Interviewer: A phenylalanine marks the place where a strand of the target gives way to an acidic loop. The target is a proteinase inhibitor I42 chagasin domain-containing protein from Desulfovibrionaceae, possibly one domain of it, and the binder is a nanobody.

The target sequence is: MDDGYATALSVEKDDVFALDVLRPTAKGYRITGAAFDPEMLRMERYLEYDDDGEPRARYLFTALAEGATDVLIRMSPEAGGEVDVYRQVTVTIGKGRGFFG

The starting nanobody is: QVQLVESGGGVVQPGRSLRLSCAASGFTSSIFVMGWYRQAPGKQRELVARIEVGFGYTNYADSVKGRFTISRDNSKNTMYLQMNSLKPEDTAVYYCAALEYGYNDDIYTHWGQGTQVTVSS

Backbone model:
Amino acid sequence: MDDGYATALSVEKDDVFALDVLRPTAKGYRITGAAFDPEMLRMERYLEYDDDGEPRARYLFTALAEGATDVLIRMSPEAGGEVDVYRQVTVTIGKGRGFFG
Amino acid sequence: QVQLVESGGGVVQPGRSLRLSCAASGFTSSIFVMGWYRQAPGKQRELVARIEVGFGYTNYADSVKGRFTISRDNSKNTMYLQMNSLKPEDTAVYYCAALEYGYNDDIYTHWGQGTQVTVSS
């Protein structure tokens, strides 16, 4: 696998979790944003960083509602062009970690 | 120019069905989420159902689960809401909505004009 990113994860309602990916800069692309359902997830932060020479990016989300939802991390050529899907991640959100259960 | 046009509203008796349609024009491939909202007189607009373009995940308000089904025809950029077992409480103006994702995490919500659904004897 090129970067080993997860295509699916499970979290609970009210969890904060991260999606961490290699940035596609070596291929002349940049990340241009994430598409997600704002009724299911709230984006808390986006940041770019280098991990031992690897250009990486991280999205932090809060899970808001039970169910399954996709996050599409989007990219476009650095020189300009159409936006395309870079990574697609399915997030399954449980009922939450309540006092009773 | 992006436009959403609802159709299929009307007056029906309790227990009957209606199918709403939302035709989208002027859209690019940047639309990721579509949904139906409703607003009854004197109340805030509330989510009814939504559908994601990706794997087609759906979600519903508790009050409509098991009775309403949202679906999409990807080839026509058309969204549907099948409303079965209608109750007087479902009376509202129904709006379709689409979230368009722009550059740098910008999100713009497009709204239709609304279609009236009235459930009464």

How should I read the outcomes?

Designer: Every structure and every shift in binding is computed, and none is measured. Each variant alters the nanobody and is compared with the working design, the best so far. Numbering runs sequentially along each chain, with no antibody scheme.

Interviewer: Would V33→F in CDR1 with F55→H in CDR2 make a stronger or a weaker candidate?

Designer: Weaker, the prediction suggests. One side chain grows and the other becomes more polar, but neither the start nor this variant has a reliable placement on the target, so contacts cannot explain the difference. The start remains the working design.

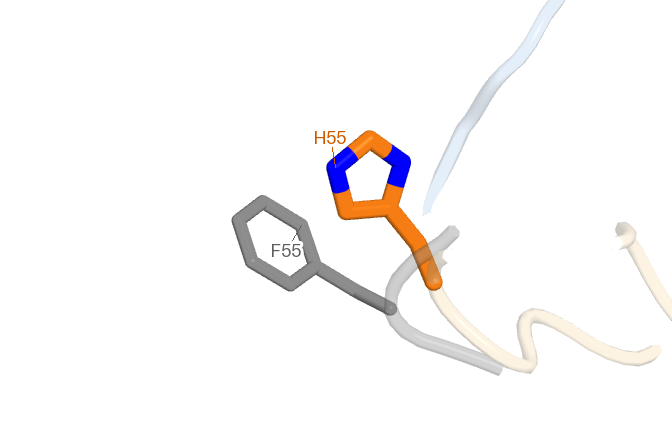
F55→H, with the old binder laid onto the new pose; old side chains are gray, new ones orange and target residues blue, though none is close enough to draw here. Each close-up shows one of several predicted models, with close polar atoms joined by dashes; the text follows the consensus of the predictions, so the two can differ.

Interviewer: What happens to predicted affinity with F55→G and, in CDR3, Y101→A?

Designer: It rises. The nanobody now settles into a credible position, with A101 against the target's R74 and G55 grazing the target's D70. Removing two aromatic rings may let the loops approach more closely, though neither change can take the credit alone. Both enter the working design.

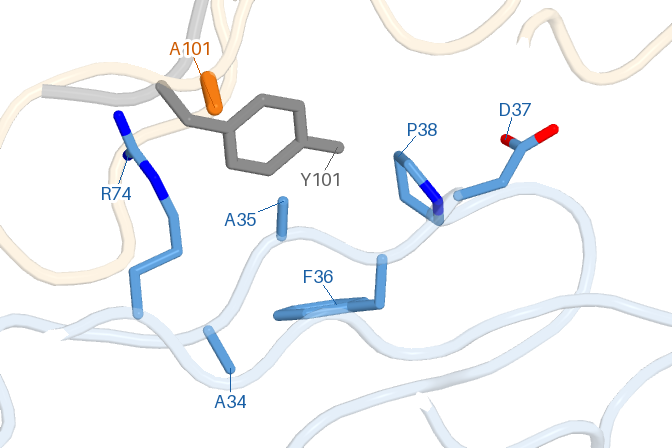
Y101→A, shown with target residues A34 to P38 and R74.

Interviewer: If F32→D were made in CDR1, would binding suffer?

Designer: Yes, it is predicted to suffer badly. F32 rests against the target's A35 and F36, where strand meets loop, and the variant has no dependable placement. Aspartate probably fails because it puts a short, charged group where a ring covers nonpolar surface.

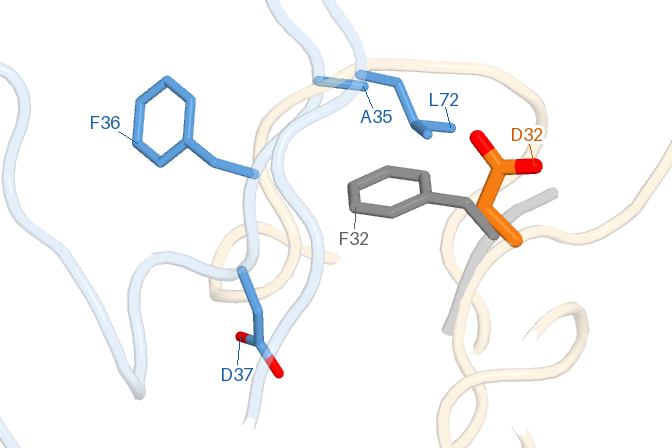
F32→D laid onto the earlier pose, with target residues A35, F36, D37 and L72.

Interviewer: Is F32→K with G55→L a stronger or a weaker candidate?

Designer: Far weaker, by prediction, with no clear binding position. Lysine's flexible chain is probably a poor substitute for a ring against the target's A35 and F36, and leucine may crowd the target's D70. The two effects cannot be separated.

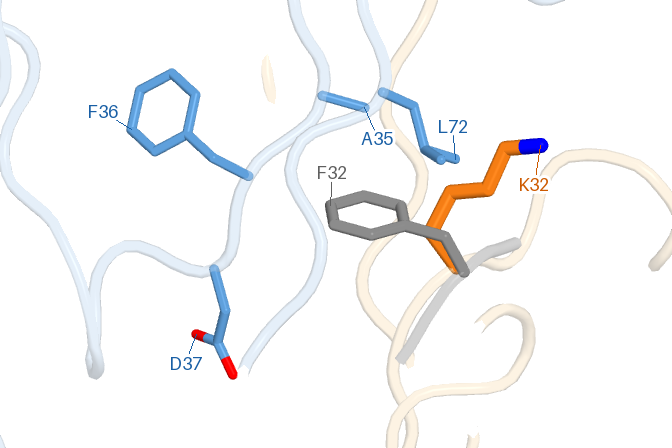
F32→K on the earlier pose, beside target residues A35, F36, D37 and L72.

Interviewer: Describe the effect of D105→F, in CDR3.

Designer: Predicted affinity falls steeply. D105 hydrogen-bonds to the backbone of the target's A34 and lies against its M43. Phenylalanine might suit a methionine neighbour, but its ring cannot make that bond, which may be why the variant finds no settled position.

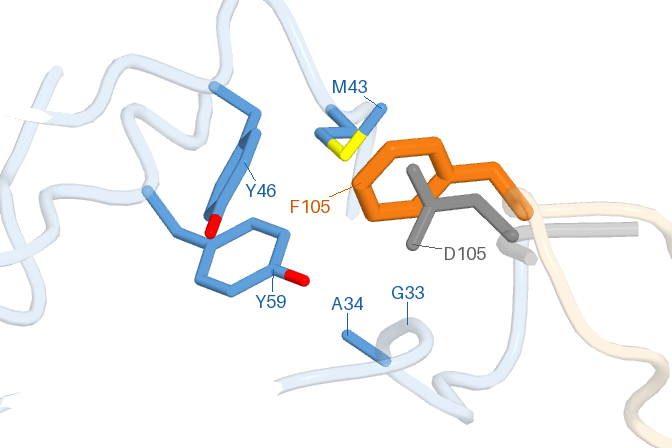
D105→F on the earlier pose, with target residues including A34, M43 and Y59.

Interviewer: Would binding suffer with L99→F and N104→W, both in CDR3?

Designer: Yes, severely, according to the model. L99 sits against the target's D37, while N104 makes a backbone-to-backbone hydrogen bond with the target's T32. With both enlarged, the placement becomes uncertain. Either ring could be too bulky for the way this loop lies.

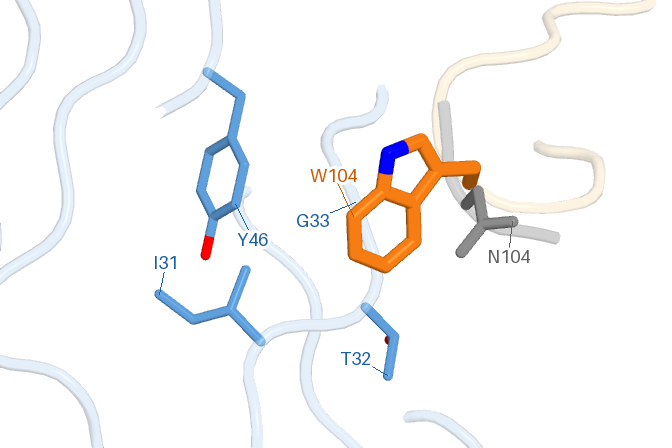
N104→W, with target residues I31, T32, G33 and Y46.

Interviewer: Does A101→F make a stronger or a weaker candidate?

Designer: A much weaker one, the model suggests. Alanine fits against the target's R74, whereas the phenylalanine variant cannot be placed reliably. Rings can stack on arginine, but there seems to be too little room here, which also fits the starting design's tyrosine.

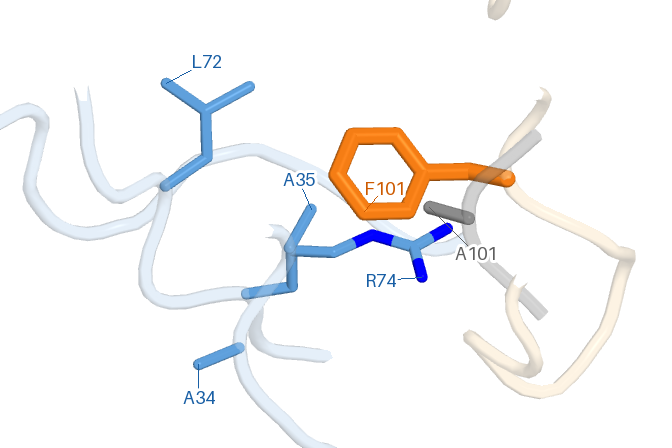
A101→F on the earlier pose, among target residues A34, A35, L72 and R74.

Interviewer: How does predicted affinity respond to D105→K?

Designer: It drops sharply, and no convincing complex remains. Aspartate can accept a hydrogen bond from the backbone of the target's A34. Lysine is longer, positive and a donor, so it probably cannot fill that role.

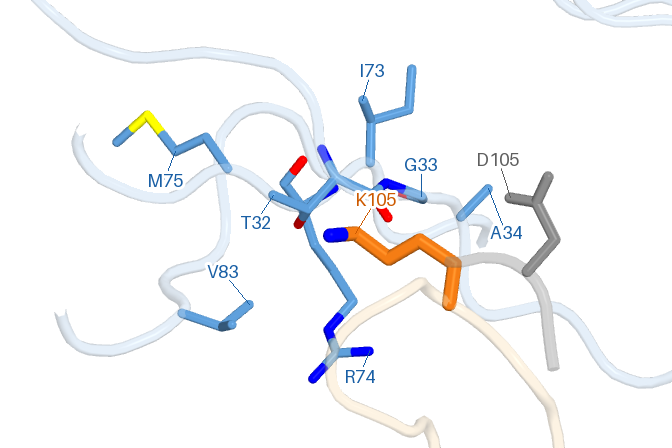
D105→K on the earlier pose, with target residues including G33, A34 and R74.

Interviewer: If Y103→D were made in CDR3, would binding suffer?

Designer: Yes, a large loss is predicted. Y103 only brushes the target's R30, and aspartate might even be expected to attract an arginine, yet the variant has no trustworthy placement. The contacts do not explain this result.

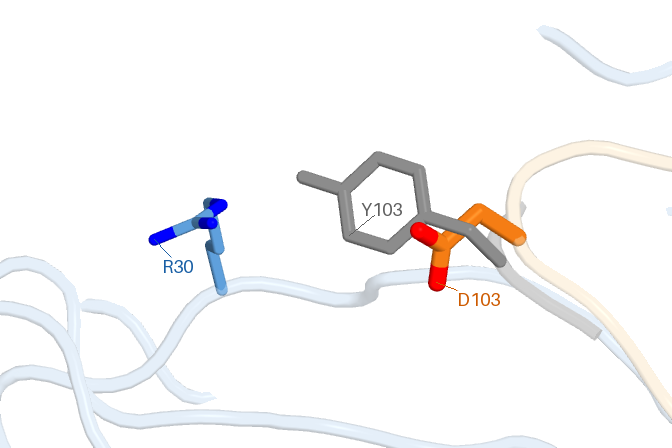
Y103→D on the earlier pose, with the target's R30.

Interviewer: Stronger or weaker with F32→R and N104→S?

Designer: Much weaker in the prediction, with the binding position unresolved. Arginine removes the ring that covers the target's A35 and F36, while serine alters the residue whose backbone bonds to the target's T32. Every charged replacement for F32 accompanies a large loss, making arginine the likelier cause, though this pair does not isolate it.

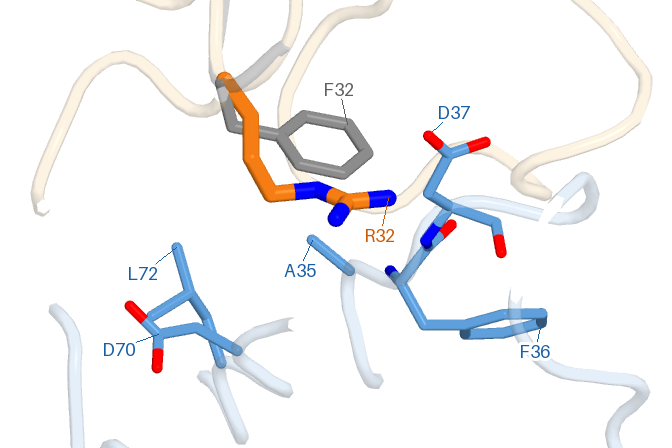
F32→R on the earlier pose, with target residues including A35, F36 and L72.

Interviewer: What do G55→K and D105→I do to predicted affinity?

Designer: It falls a long way. Lysine could in principle pair with the target's D70, but there is no reliable complex to support that. Isoleucine gives up the side-chain bond to the target's A34, which may be enough to account for the loss.

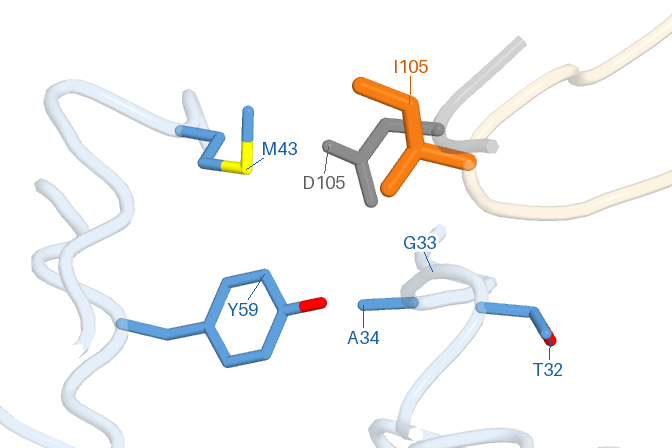
D105→I on the earlier pose, with target residues including A34, M43 and Y59.

Interviewer: Would binding suffer from T109→K, in CDR3?

Designer: No, it is predicted to improve. Threonine has no consistent contact with the target, while lysine forms a salt bridge with E39 in the target's acidic loop. Its length and positive charge seem to add an interaction without sacrificing one. K109 joins G55 and A101 in the working design.

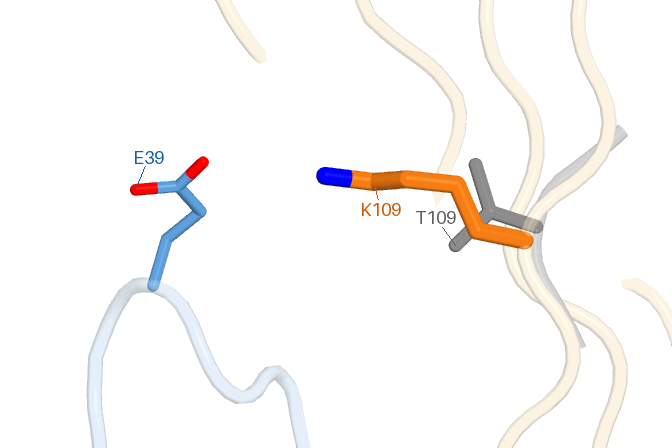
T109→K, with the target's E39.

Interviewer: Would N104→T with D105→W be a stronger or a weaker candidate?

Designer: Far weaker, as modelled. In the working design, D105 now hydrogen-bonds to the target's Y59 as well as its A34 backbone, and nestles against its G33 and M43. Tryptophan is unlikely to reproduce that compact polar fit, and branched threonine could disturb the backbone bond to the target's T32. The variant's position is uncertain.

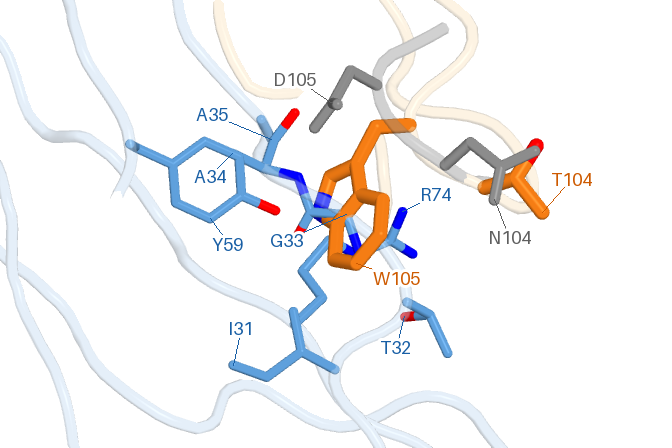
D105→W and N104→T on the earlier pose, with target residues including T32, A34 and Y59.

Interviewer: Describe the effect of E52→I with Y57→H, both in CDR2.

Designer: Predicted affinity plunges, leaving no dependable placement. E52 hydrogen-bonds to the target's T69 and the backbone of its D70, despite lying near that aspartate's like charge. Y57 covers the target's A68, T69, D70 and T90. Isoleucine removes the repulsion but also the bonds, and histidine offers a smaller ring, so either could be responsible.

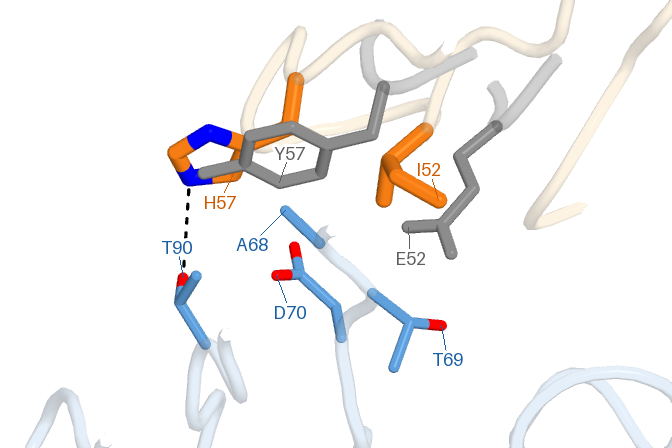
Y57→H and E52→I, with target residues A68, T69, D70 and T90.

Interviewer: If E52→Y and K109→H were made, would binding suffer?

Designer: Yes, heavily, the prediction says, and the complex becomes ill defined. Tyrosine probably cannot copy glutamate's bonds to the target's T69 and D70. Histidine, shorter than lysine and mostly neutral, is a poor salt-bridge partner for the target's E39. Both may contribute.

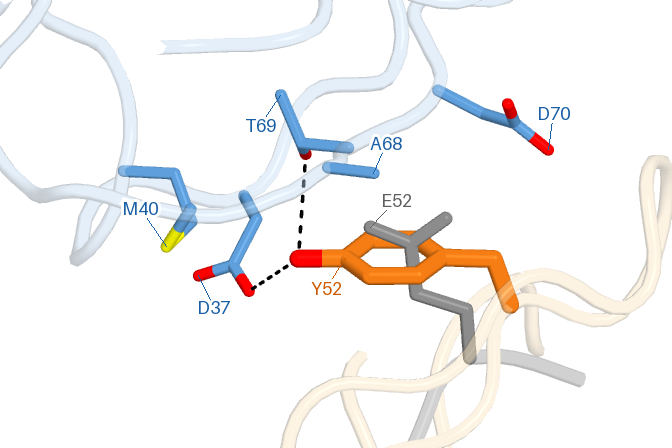
E52→Y, with target residues D37, M40, A68, T69 and D70.

Interviewer: Is G55→P with D105→G stronger or weaker?

Designer: It is expected to be much weaker, and it lacks a clear placement. Proline restricts the backbone beside the target's D70, while glycine removes the side chain that bonds to the target's A34 and Y59. Stiffening one loop and unfastening another could each be costly.

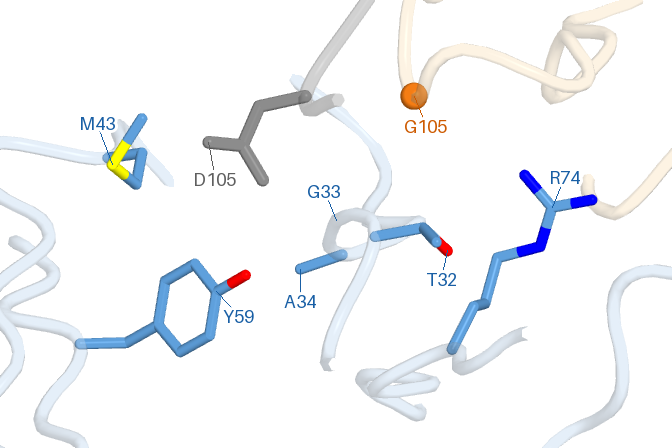
D105→G on the earlier pose, with target residues including A34, M43 and Y59.

Interviewer: Where does predicted affinity go with D105→L?

Designer: Far down, with no reliable complex. Leucine is close to aspartate in shape, but its side chain cannot hydrogen-bond to the target's A34 or Y59. That suggests this position needs aspartate's polar chemistry, and that nonpolar contact with the target's M43 is not enough.

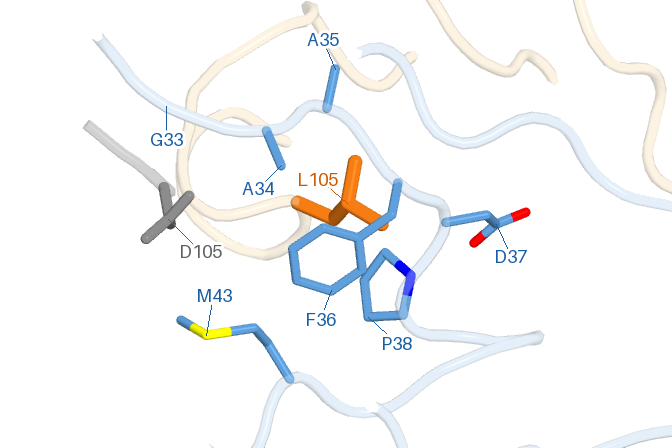
D105→L on the earlier pose, with target residues G33 to P38 and M43.

Interviewer: Would binding suffer with R50→N in CDR2 and A101→D?

Designer: Yes, the computed loss is large, and the placement is doubtful. R50 makes a salt bridge with the target's D37 and lies against both it and the target's M40; asparagine lacks the reach and charge. Aspartate at 101 might pair with the target's R74, or might crowd it. This pair cannot tell us which.

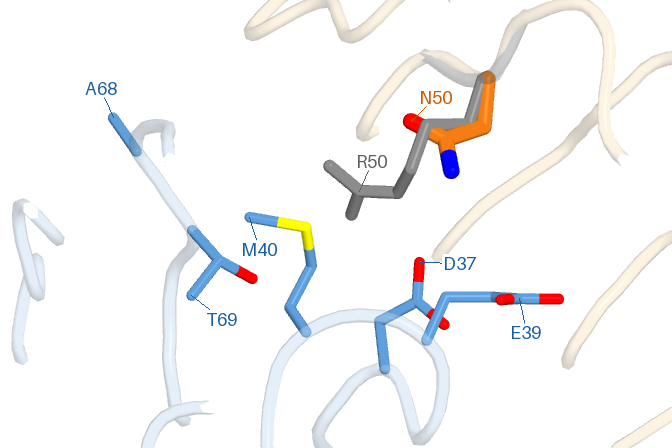
R50→N, with target residues D37, E39, M40, A68 and T69.

Interviewer: Would G55→S with N104→S make a stronger or a weaker candidate?

Designer: Stronger, the prediction suggests. Where glycine only grazes the target's D70, S55 hydrogen-bonds to it through both backbone and side chain. S104 loses the backbone bond to the target's T32 and just skims that strand and the target's R74.

Other contacts shift too. F32 gains contact with the target's L72, and R50 gains hydrogen bonds to the target's T69 and A68 backbone. V33 and R50 stop pressing against the target's D37, though the salt bridge survives, and Y57 eases away from the target's D70. The S55 bonds are a plausible source of the gain, but neither change is isolated. Both enter the working design.

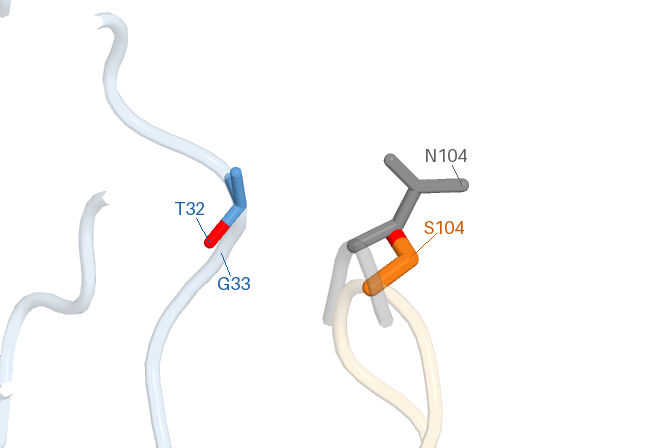
N104→S, with target residues T32 and G33.

Interviewer: Which design comes out best overall?

Designer: That one, which differs from the start by F55→S, Y101→A, N104→S and T109→K. Its predicted binding is far better, and its interface is modelled with confidence.

Its sequence is: QVQLVESGGGVVQPGRSLRLSCAASGFTSSIFVMGWYRQAPGKQRELVARIEVGSGYTNYADSVKGRFTISRDNSKNTMYLQMNSLKPEDTAVYYCAALEAGYSDDIYKHWGQGTQVTVSS

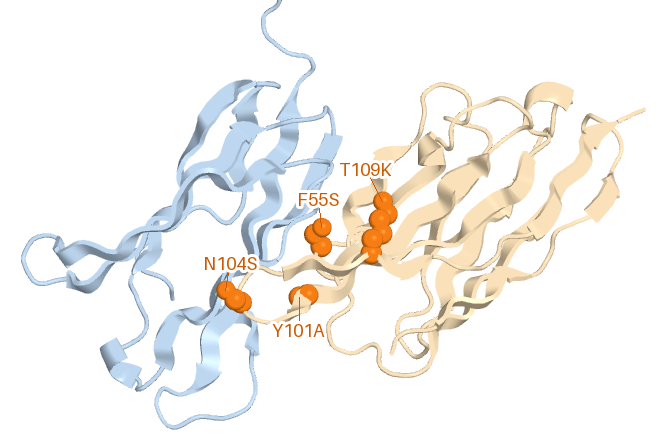
The whole final complex, with the target pale blue, the binder pale orange and side chains that differ from the start as orange spheres.

Interviewer: What does this target want from a binder?

Designer: The predictions favor an aromatic ring at binder position 32, covering the target's A35, F36 and L72, and aspartate at 105, bonding to the target's A34 backbone. They favor long, positive side chains facing the acidic loop, with R50 meeting the target's D37 and K109 its E39. Along the target's strand from G67 to D70, they favor hydrogen-bonding residues such as the binder's E52 and S55, with Y57 lying alongside, though the evidence for these and R50 comes from paired changes.

In CDR3, they favor small alanine at 101 against the target's R74, accept serine at 104, and prefer tyrosine to aspartate at 103 for reasons the contacts leave open. L99 lies against the target's D37. The binder's Y37, N59, G102 and I107 also make contacts, but no variant tests them.

They disfavor charge at binder position 32 and every replacement tried at 105. They also disfavor rings at 101 and, less certainly, bulky side chains at 55.